# Minibinder substitutions against a DUF2294 domain-containing protein

The target is a DUF2294 domain-containing protein from Thermoleophilia.

Target sequence: MLTAVSNGMVALLKEFYGRGPTQAKTYYQDDLVVCLLRGGFTRVEETLLDGGRGTAVIEQRMAFQEVMRDRFTAVIEHATGRPVVGFMSGNQQDPDMICEVFVLSPSDLLVEDQHPASASD

Starting binder: GYEELLEELKEKIEEFYYKVKDFEKSISGMSEDDKFKKFKELFKETLSINEVAVELYEKKGGSEEQIKKLDELLDEFHKNFNFFIKVFKN

A model of the two together, with the target as the first chain:
């Protein structure tokens, strides 16, 4: 499940930018899923960041992530089986990090005292 | 040279703007799949524009006036990029 999320995020980024980040790690705790991506900026973006166009590069990444909201949340919903109700993104230079944050609907599996979840065939 | 790259950058930024204007006119009649396919095409053009900008940064040796022109073109591109996103998001 966590690997599927990481691979899905890397694949979507690679589809648009021609390359994906060098590292991806997904954290999943309760209603929170965080995908942390490292080495995601392209060589072109790194040159622009170093050349004083950092604001434009970061804003372009943020805009891209907003456009990709539905595709990113589809990866999470498919992997977890839970609806996504919150989505937030971050981009940072030094170190190069991209962060995708998802808040899920509460799981019914945690309501054992009220009505136990059951799988019946 | 530097001036030839500046002209290439200007042409790409202008072409991108007009393609986004065309997208604006047609987007309401497109399926969601066609909208996304067109977005991907135009997004990749923004990557190509950034490649030319990087070539100018790496080339060095531009006059003060040419460097100012580069900055003005990149500011224009940033505005055109924001317009592109607005068109897609409606």
């Amino acid at each position: 499940m966590l690997t599927a999320v990481s691979n899905g995020m890397v694949a979507l980024l690679k589809e648009f930018y021609g390359r994906g980040p060098t590292q991806a790690k997904t954290y999943y705790q309760d209603d929170l899923v965080v995908c942390l991506l490292r080495g995601g900026f392209t060589r072109v973006e790194e040159t622009l960041l170093d050349g004083g166009r950092g604001t434009a590069v970061i804003e372009q990444r943020m805009a891209f992530q907003e456009v990709m909201r539905d595709r990113f949340t589809a990866v999470i919903e498919h992997a977890t089986g839970r609806p996504v109700v919150g989505f937030m993104s971050g981009n940072q230079q030094d170190p190069d990090m991209i962060c995708e944050v998802f808040v899920l609907s509460p799981s019914d599996l945690l309501v054992e005292d009220q009505h136990p979840a059951s799988a019946s065939d | 040279g530097y001036e030839e790259l500046l002209e290439e950058l200007k042409e790409k930024i202008e072409e991108f703007y007009y393609k986004v204007k065309d997208f604006e006119k047609s987007i309401s009649g497109m399926s969601e799949d066609d909208k996304f396919k067109k977005f991907k095409e135009l997004f990749k053009e923004t990557l190509s524009i950034n490649e030319v900008a990087v070539e100018l940064y790496e080339k060095k040796g531009g006059s003060e006036e040419q460097i100012k022109k580069l900055d003005e073109l990149l500011d224009e591109f940033h505005k055109n990029f924001n317009f592109f996103i607005k068109v897609f998001k409606n």

All structures and effects here come from a prediction model, with no binding measured.

## H78Q and F88Y

Changing H to Q at position 78 and F to Y at position 88, both in binder helix 3, is predicted to improve binding. H78 lies against target A56 and E59, hydrogen bonding to E59. Q78 keeps the A56 contact and bonds to target Q60, plausibly because its flexible amide can both donate and accept. Y88 rests on target V67 as F88 did. Neither substitution can be credited alone, and the pair becomes the parent.

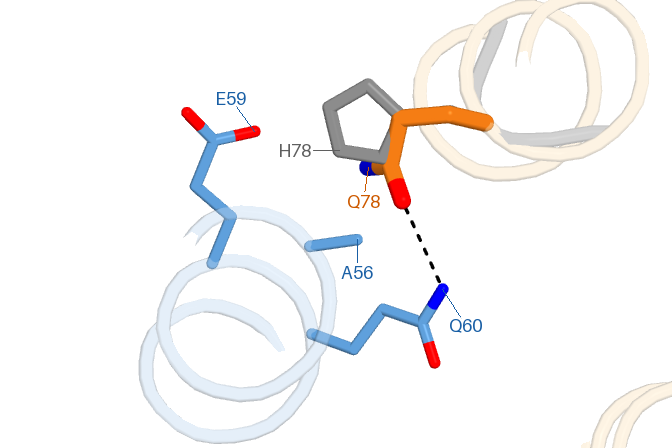
H78Q beside target A56, E59 and Q60, with the old side chain gray, the new one orange and target residues blue. The close-ups each come from a single predicted structure, whose polar contacts are dashed; the text goes by what most predictions agree on, which may be fewer bonds.

## Q78D and Y88F

With Q to D at position 78 and Y to F at position 88, predicted binding is essentially unchanged. Binder residue 78 trades target A56 and Q60 for a salt bridge to target R53, while either ring at 88 covers target V67. One polar interaction may be making up for another. The parent stays.

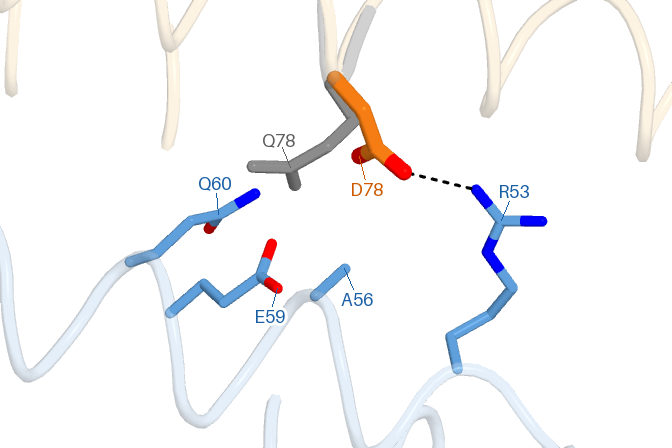
Q78D with target R53, A56, E59 and Q60.

## D71N and F81V

D to N at position 71 plus F to V at position 81 is strongly disfavored by the calculation. Binder D71 only grazes target R53, whereas N71 hydrogen bonds to it, and V81 still meets target Q60. The contacts alone don't explain the drop, though valine fills much less space than phenylalanine and is a poorer helix former.

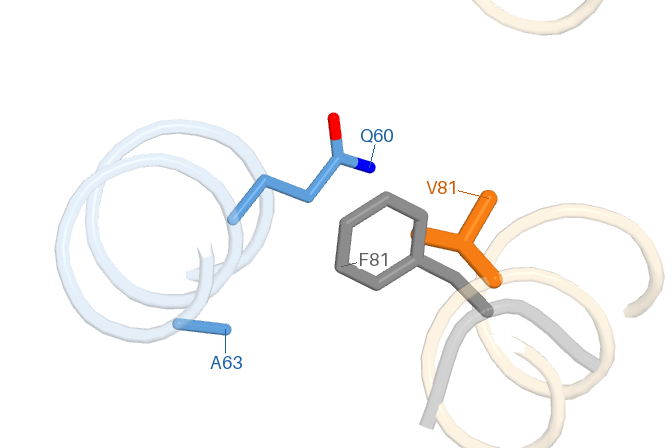
F81V near target Q60 and A63.

## F77T and Q78L

Predicted affinity is lower with F to T at position 77 and Q to L at position 78. Either binder residue at 77 only brushes target Q60. L78 sits against target A56 and E59 but cannot hydrogen bond to Q60, and the binder's L74 backbone loses its bond to target R53. Greasy contact may be a poor replacement on this polar patch.

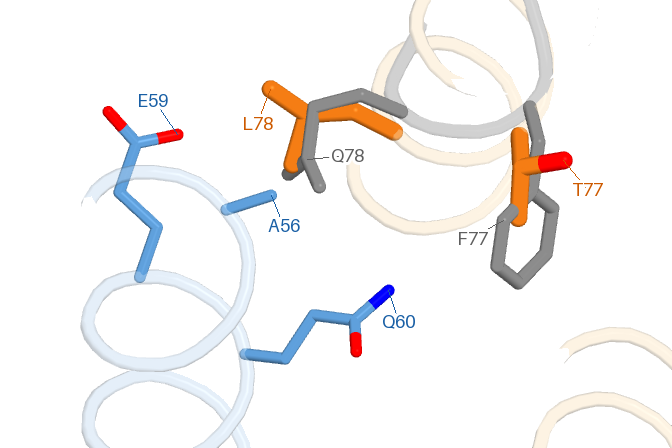
Q78L and F77T with target A56, E59 and Q60.

## F39R and E58Y

In binder helix 2, F to R at position 39 and E to Y at position 58 are expected to hurt badly. The parent's F39 lies on target F16 and V67, while its E58 only skims target T47. The variant cannot be placed reliably, so its contacts are unknown. Putting a charge on that hydrophobic surface is a likely problem.

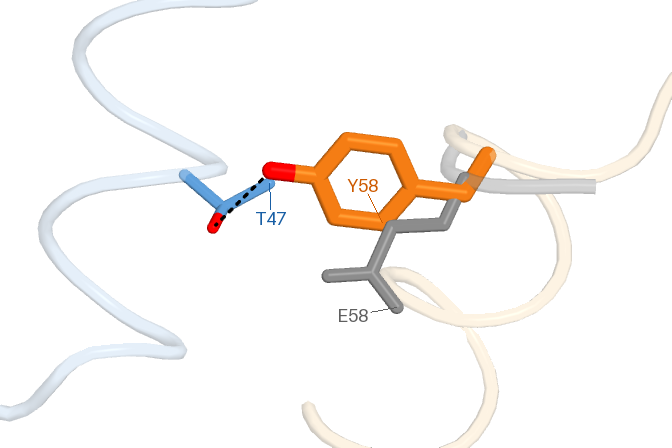
E58Y and target T47.

## N50I and Q78T

This variant has N to I at position 50 and Q to T at position 78, and its predicted affinity is far lower. Binder N50 touches target L48 and hydrogen bonds to target Q60; I50 contacts target V44 instead. T78 scarcely reaches target E59, so neither position now bonds to Q60, a plausible cause. Binder L74 and D75 also lose polar links to target R53, and new hydrogen bonds from binder Y57 and E58 apparently don't compensate.

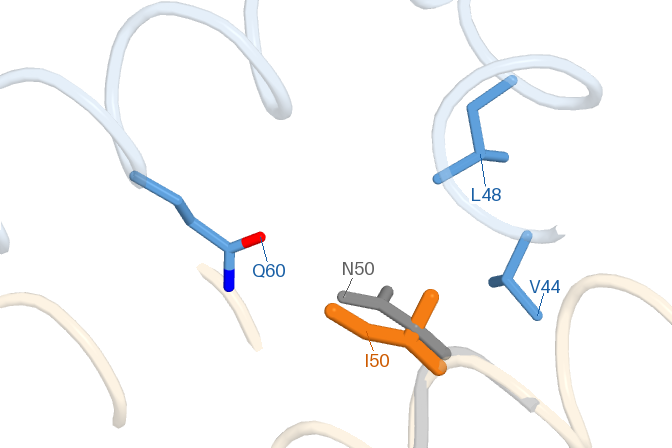
N50I with target V44, L48 and Q60.

## F43V and Y57W

F to V at position 43 together with Y to W at position 57 is predicted to impair binding severely. In the parent, binder F43 nestles among target F16, Y17 and F64, and Y57 leans on target L48. No trustworthy pose emerges for the variant. Valine may underfill the aromatic cluster, tryptophan may crowd its site, or both.

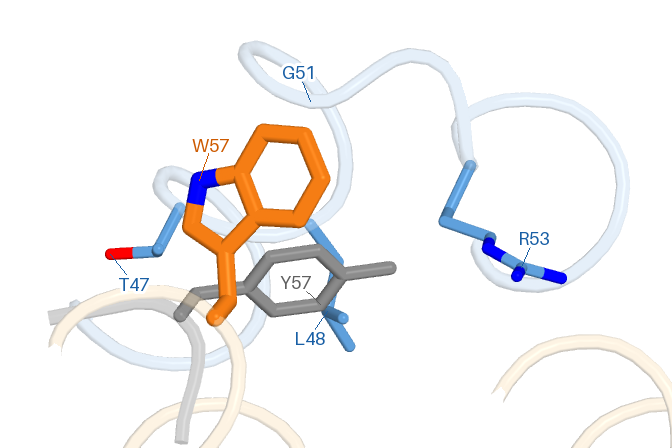
Y57W with target T47, L48, G51 and R53.

## A53I and Y57F

The calculation disfavors A to I at position 53 combined with Y to F at position 57. Binder I53 presses on target L48, which alanine hardly reached, and F57 spreads from L48 onto target T47, G51 and R53. The added contact doesn't account for the result. Losing the tyrosine hydroxyl or crowding around L48 could be responsible.

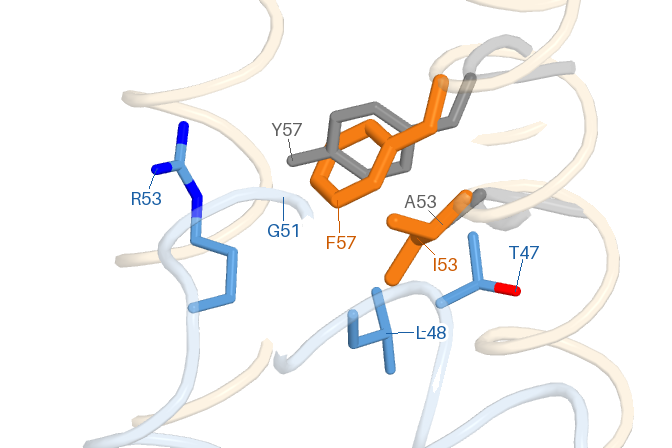
Y57F and A53I with target T47, L48, G51 and R53.

## F36Y and F43E

Predicted binding is greatly reduced by F to Y at position 36 and F to E at position 43. Binder F36 covers target F16, M68 and R71, but Y36 keeps only R71. E43 loses target Y17 and puts a carboxylate against target F16 and F64, where shedding water is probably costly. Binder K40 also loses its salt bridge to target E15.

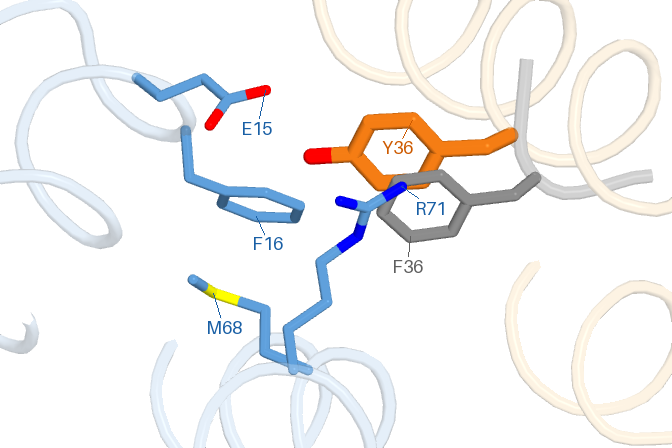
F36Y with target E15, F16, M68 and R71.

## L5K and N82R

L to K at position 5 and N to R at position 82 are favored by the calculation. Position 5, in binder helix 1, has no lasting target contact with either residue. N82 has none either, but the longer, positive R82 lies along target E59 and forms a salt bridge with it. Binder F81 also gains target A63. The salt bridge is the natural explanation, although an indirect effect of K5 can't be excluded. This variant becomes the parent.

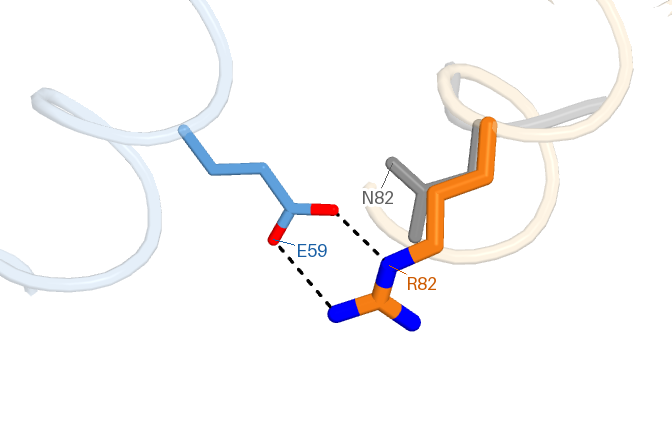
N82R and target E59.

## N50Q and V54I

N to Q at position 50 with V to I at position 54 is expected to hurt. Binder Q50 retains target L48 and the hydrogen bond to target Q60, and I54 retains target V44, T47 and L48. Each side chain is a carbon larger, and binder F81 loses target A63, so the extra bulk may disturb a snug fit.

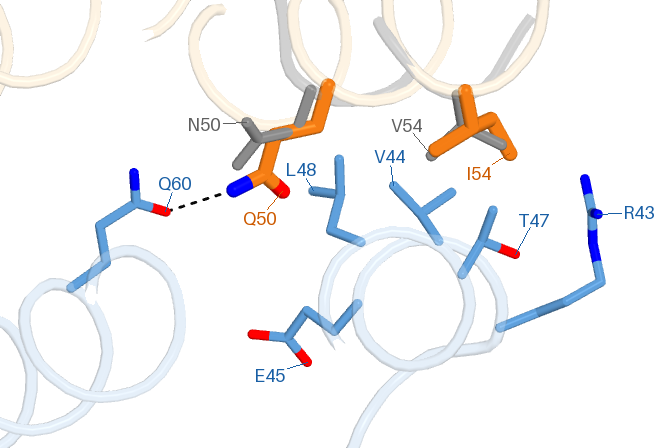
V54I and N50Q with target R43, V44, E45, T47, L48 and Q60.

## F43P and D71E

Predicted affinity falls sharply with F to P at position 43 and D to E at position 71. Binder E71 reaches target R53 for a salt bridge, but P43 loses target F64. Binder F39 and L42 pick up F64, while binder F36, L47 and V54 lose target F16, Y17 and V44, respectively. Proline lacks a backbone NH and probably distorts helix 2.

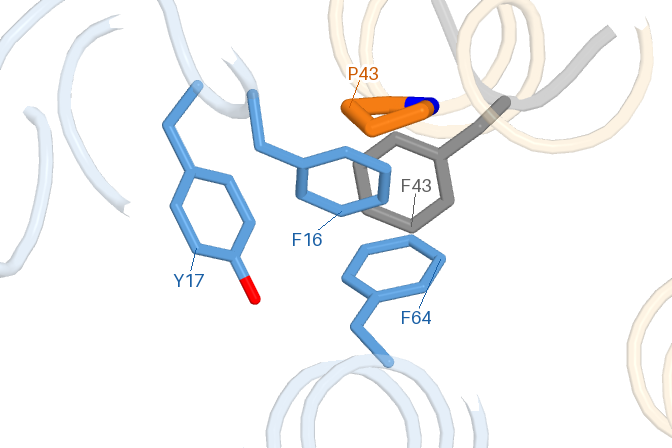
F43P with target F16, Y17 and F64.

## L47D and K89E

Replacing L with D at position 47 and K with E at position 89 is predicted to impair binding greatly. Binder L47 rests on target Y17, whereas D47 finds no steady partner. The charge reversal at 89 removes a salt bridge to target E66, leaving E89 against target V67. The links from binder N50 to target Q60 and binder E58 to target R43 also go. Lost hydrophobic contact and acid-acid repulsion may both contribute.

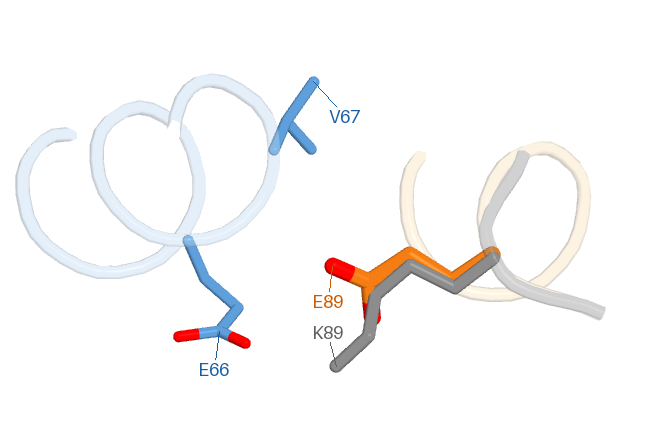
K89E with target E66 and V67.

## Y57E and D71Y

With Y to E at position 57 and D to Y at position 71, predicted binding is reduced. In this parent, binder Y57 lies across target L48 and R53, which E57 hardly reaches. Y71 does settle against R53, and binder K44 gains target F16, but these apparently don't replace the ring at 57.

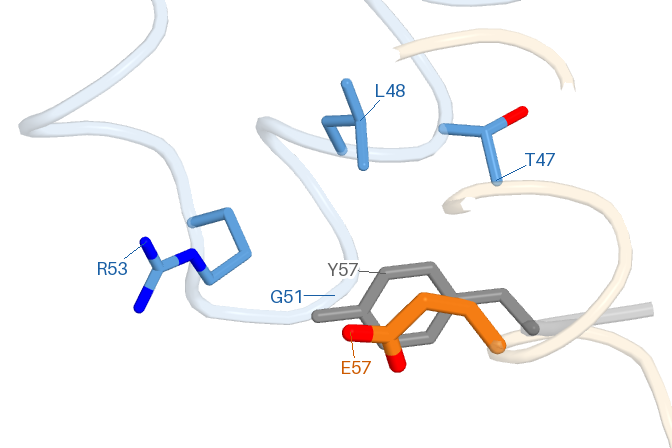
Y57E with target T47, L48, G51 and R53.

## F39L and L74N

F to L at position 39 plus L to N at position 74 is disfavored by the calculation. Binder L39 keeps target F16 and V67. L74 lies against target R53 and bonds to it through the backbone, but N74 does neither, and binder D75 loses its R53 salt bridge. Although binder Y57 gains a hydrogen bond to R53, the disruption there is the more visible suspect.

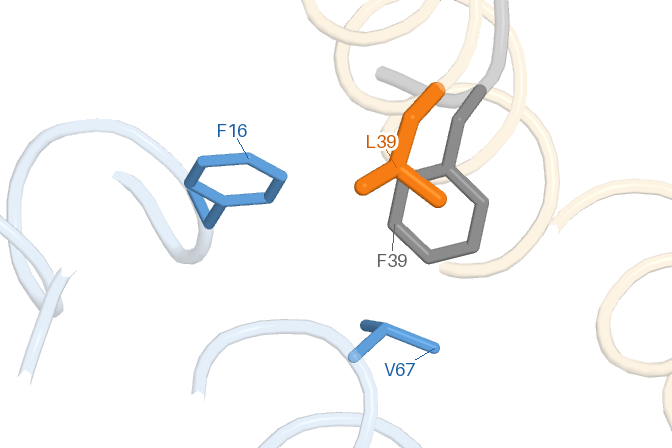
F39L with target F16 and V67.

## F43M and F77W

The pairing of F to M at position 43 and F to W at position 77 gives much lower predicted affinity. Binder M43 keeps target F64 but loses F16 and Y17, while W77 remains at the fringe of target Q60. Around target R53, binder D71 gains polar bonds as Y57 and L74 lose interactions. Hydrophobicity alone seems insufficient at 43, though W77 may share the cost.

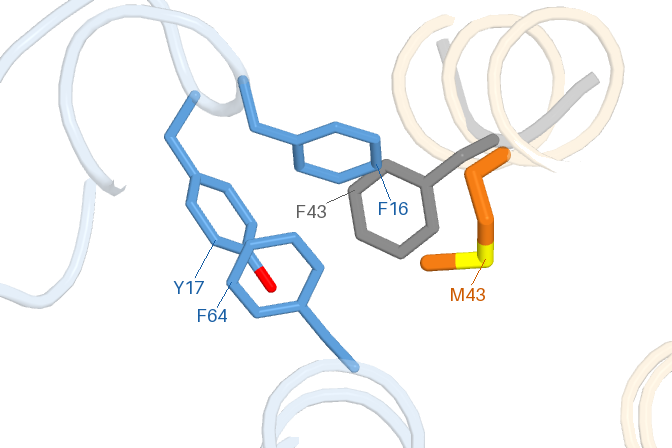
F43M with target F16, Y17 and F64.

## F43V and E58H

F to V at position 43, now with E to H at position 58, is expected to hurt considerably. Binder V43 touches target F16 and F64 but not Y17. H58 gives up the salt bridge to target R43 and only skims target T47. Binder F39 and F81 gain F64, perhaps moving into space the missing ring leaves.

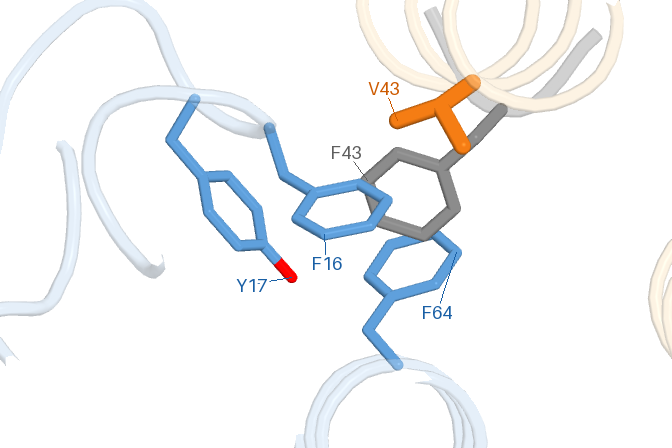
F43V with target F16, Y17 and F64.

## F39Y and A53G

F to Y at position 39 and A to G at position 53 leave predicted binding about the same. Binder Y39 keeps target F16 and V67, suggesting room for a hydroxyl, and G53 loses only a glancing contact with target L48. At target R53, a salt bridge from binder D71 appears as the L74 backbone bond disappears. The parent is retained.

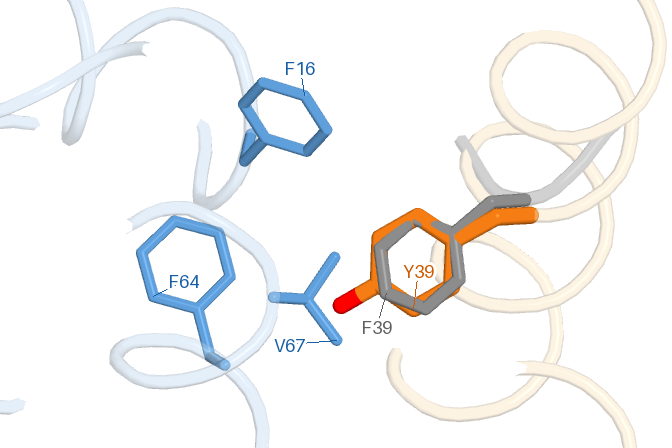
F39Y with target F16, F64 and V67.

## F43K and I85V

The calculation heavily disfavors F to K at position 43 with I to V at position 85. Binder V85 keeps target A63. K43 contacts target F16, Y17 and F64 and even hydrogen bonds to the F16 backbone, but that probably cannot repay placing a charge where a ring was. Binder L47 loses target Y17, and binder E58 loses its salt bridge to target R43.

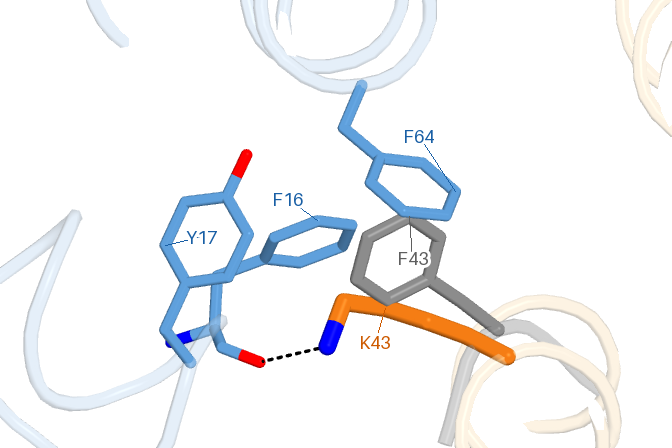
F43K with target F16, Y17 and F64.

## The best design

The best design carries H78Q and F88Y, followed by L5K and N82R. Its predicted binding is much improved over the start, and its interface is modelled with confidence.

Final binder: GYEEKLEELKEKIEEFYYKVKDFEKSISGMSEDDKFKKFKELFKETLSINEVAVELYEKKGGSEEQIKKLDELLDEFQKNFRFFIKVYKN

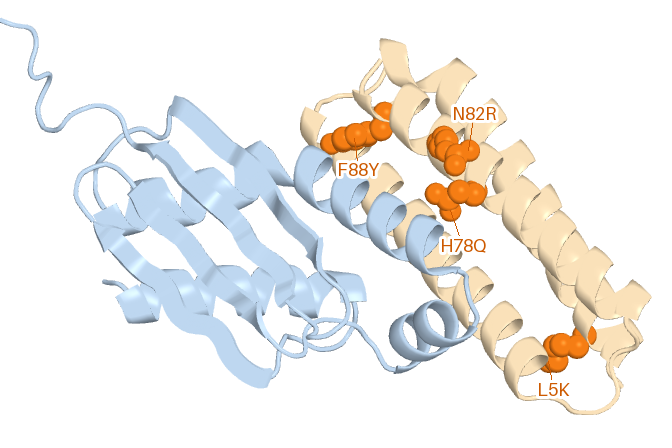
The final complex, with the target pale blue, the binder pale orange and side chains that differ from the start as orange spheres.

## What this target wants

Substitutions came in pairs, so preferences at single positions are inferences. The predictions favor a hydrophobic face on binder helix 2, with F36, F39, F43 and L47 covering target F16, Y17, F64, V67 and M68. Phenylalanine at 43 has the strongest support: every variant replacing it is predicted to bind far worse, whether the replacement is smaller, flexible, charged or proline. Tyrosine appears acceptable at 39.

Around target V44, T47, L48 and R53, the predictions favor keeping the binder's compact N50 and V54, aromatic Y57 and hydrophobic L74. On helix 3, they favor F81 against target Q60 and A63, and a polar residue at 78, either Q bonding to target Q60 or possibly D pairing with target R53. Binder I85 and a ring at 88 cover target A63 and V67.

The favored design also matches charges: binder K40, R82 and K89 meet target E15, E59 and E66, while binder E58 and D75 meet target R43 and R53. The predictions argue against charges in the hydrophobic patch, extra bulk near target L48, losing the hydrogen bonds to target Q60, and giving up a well-seated ring for a new polar contact.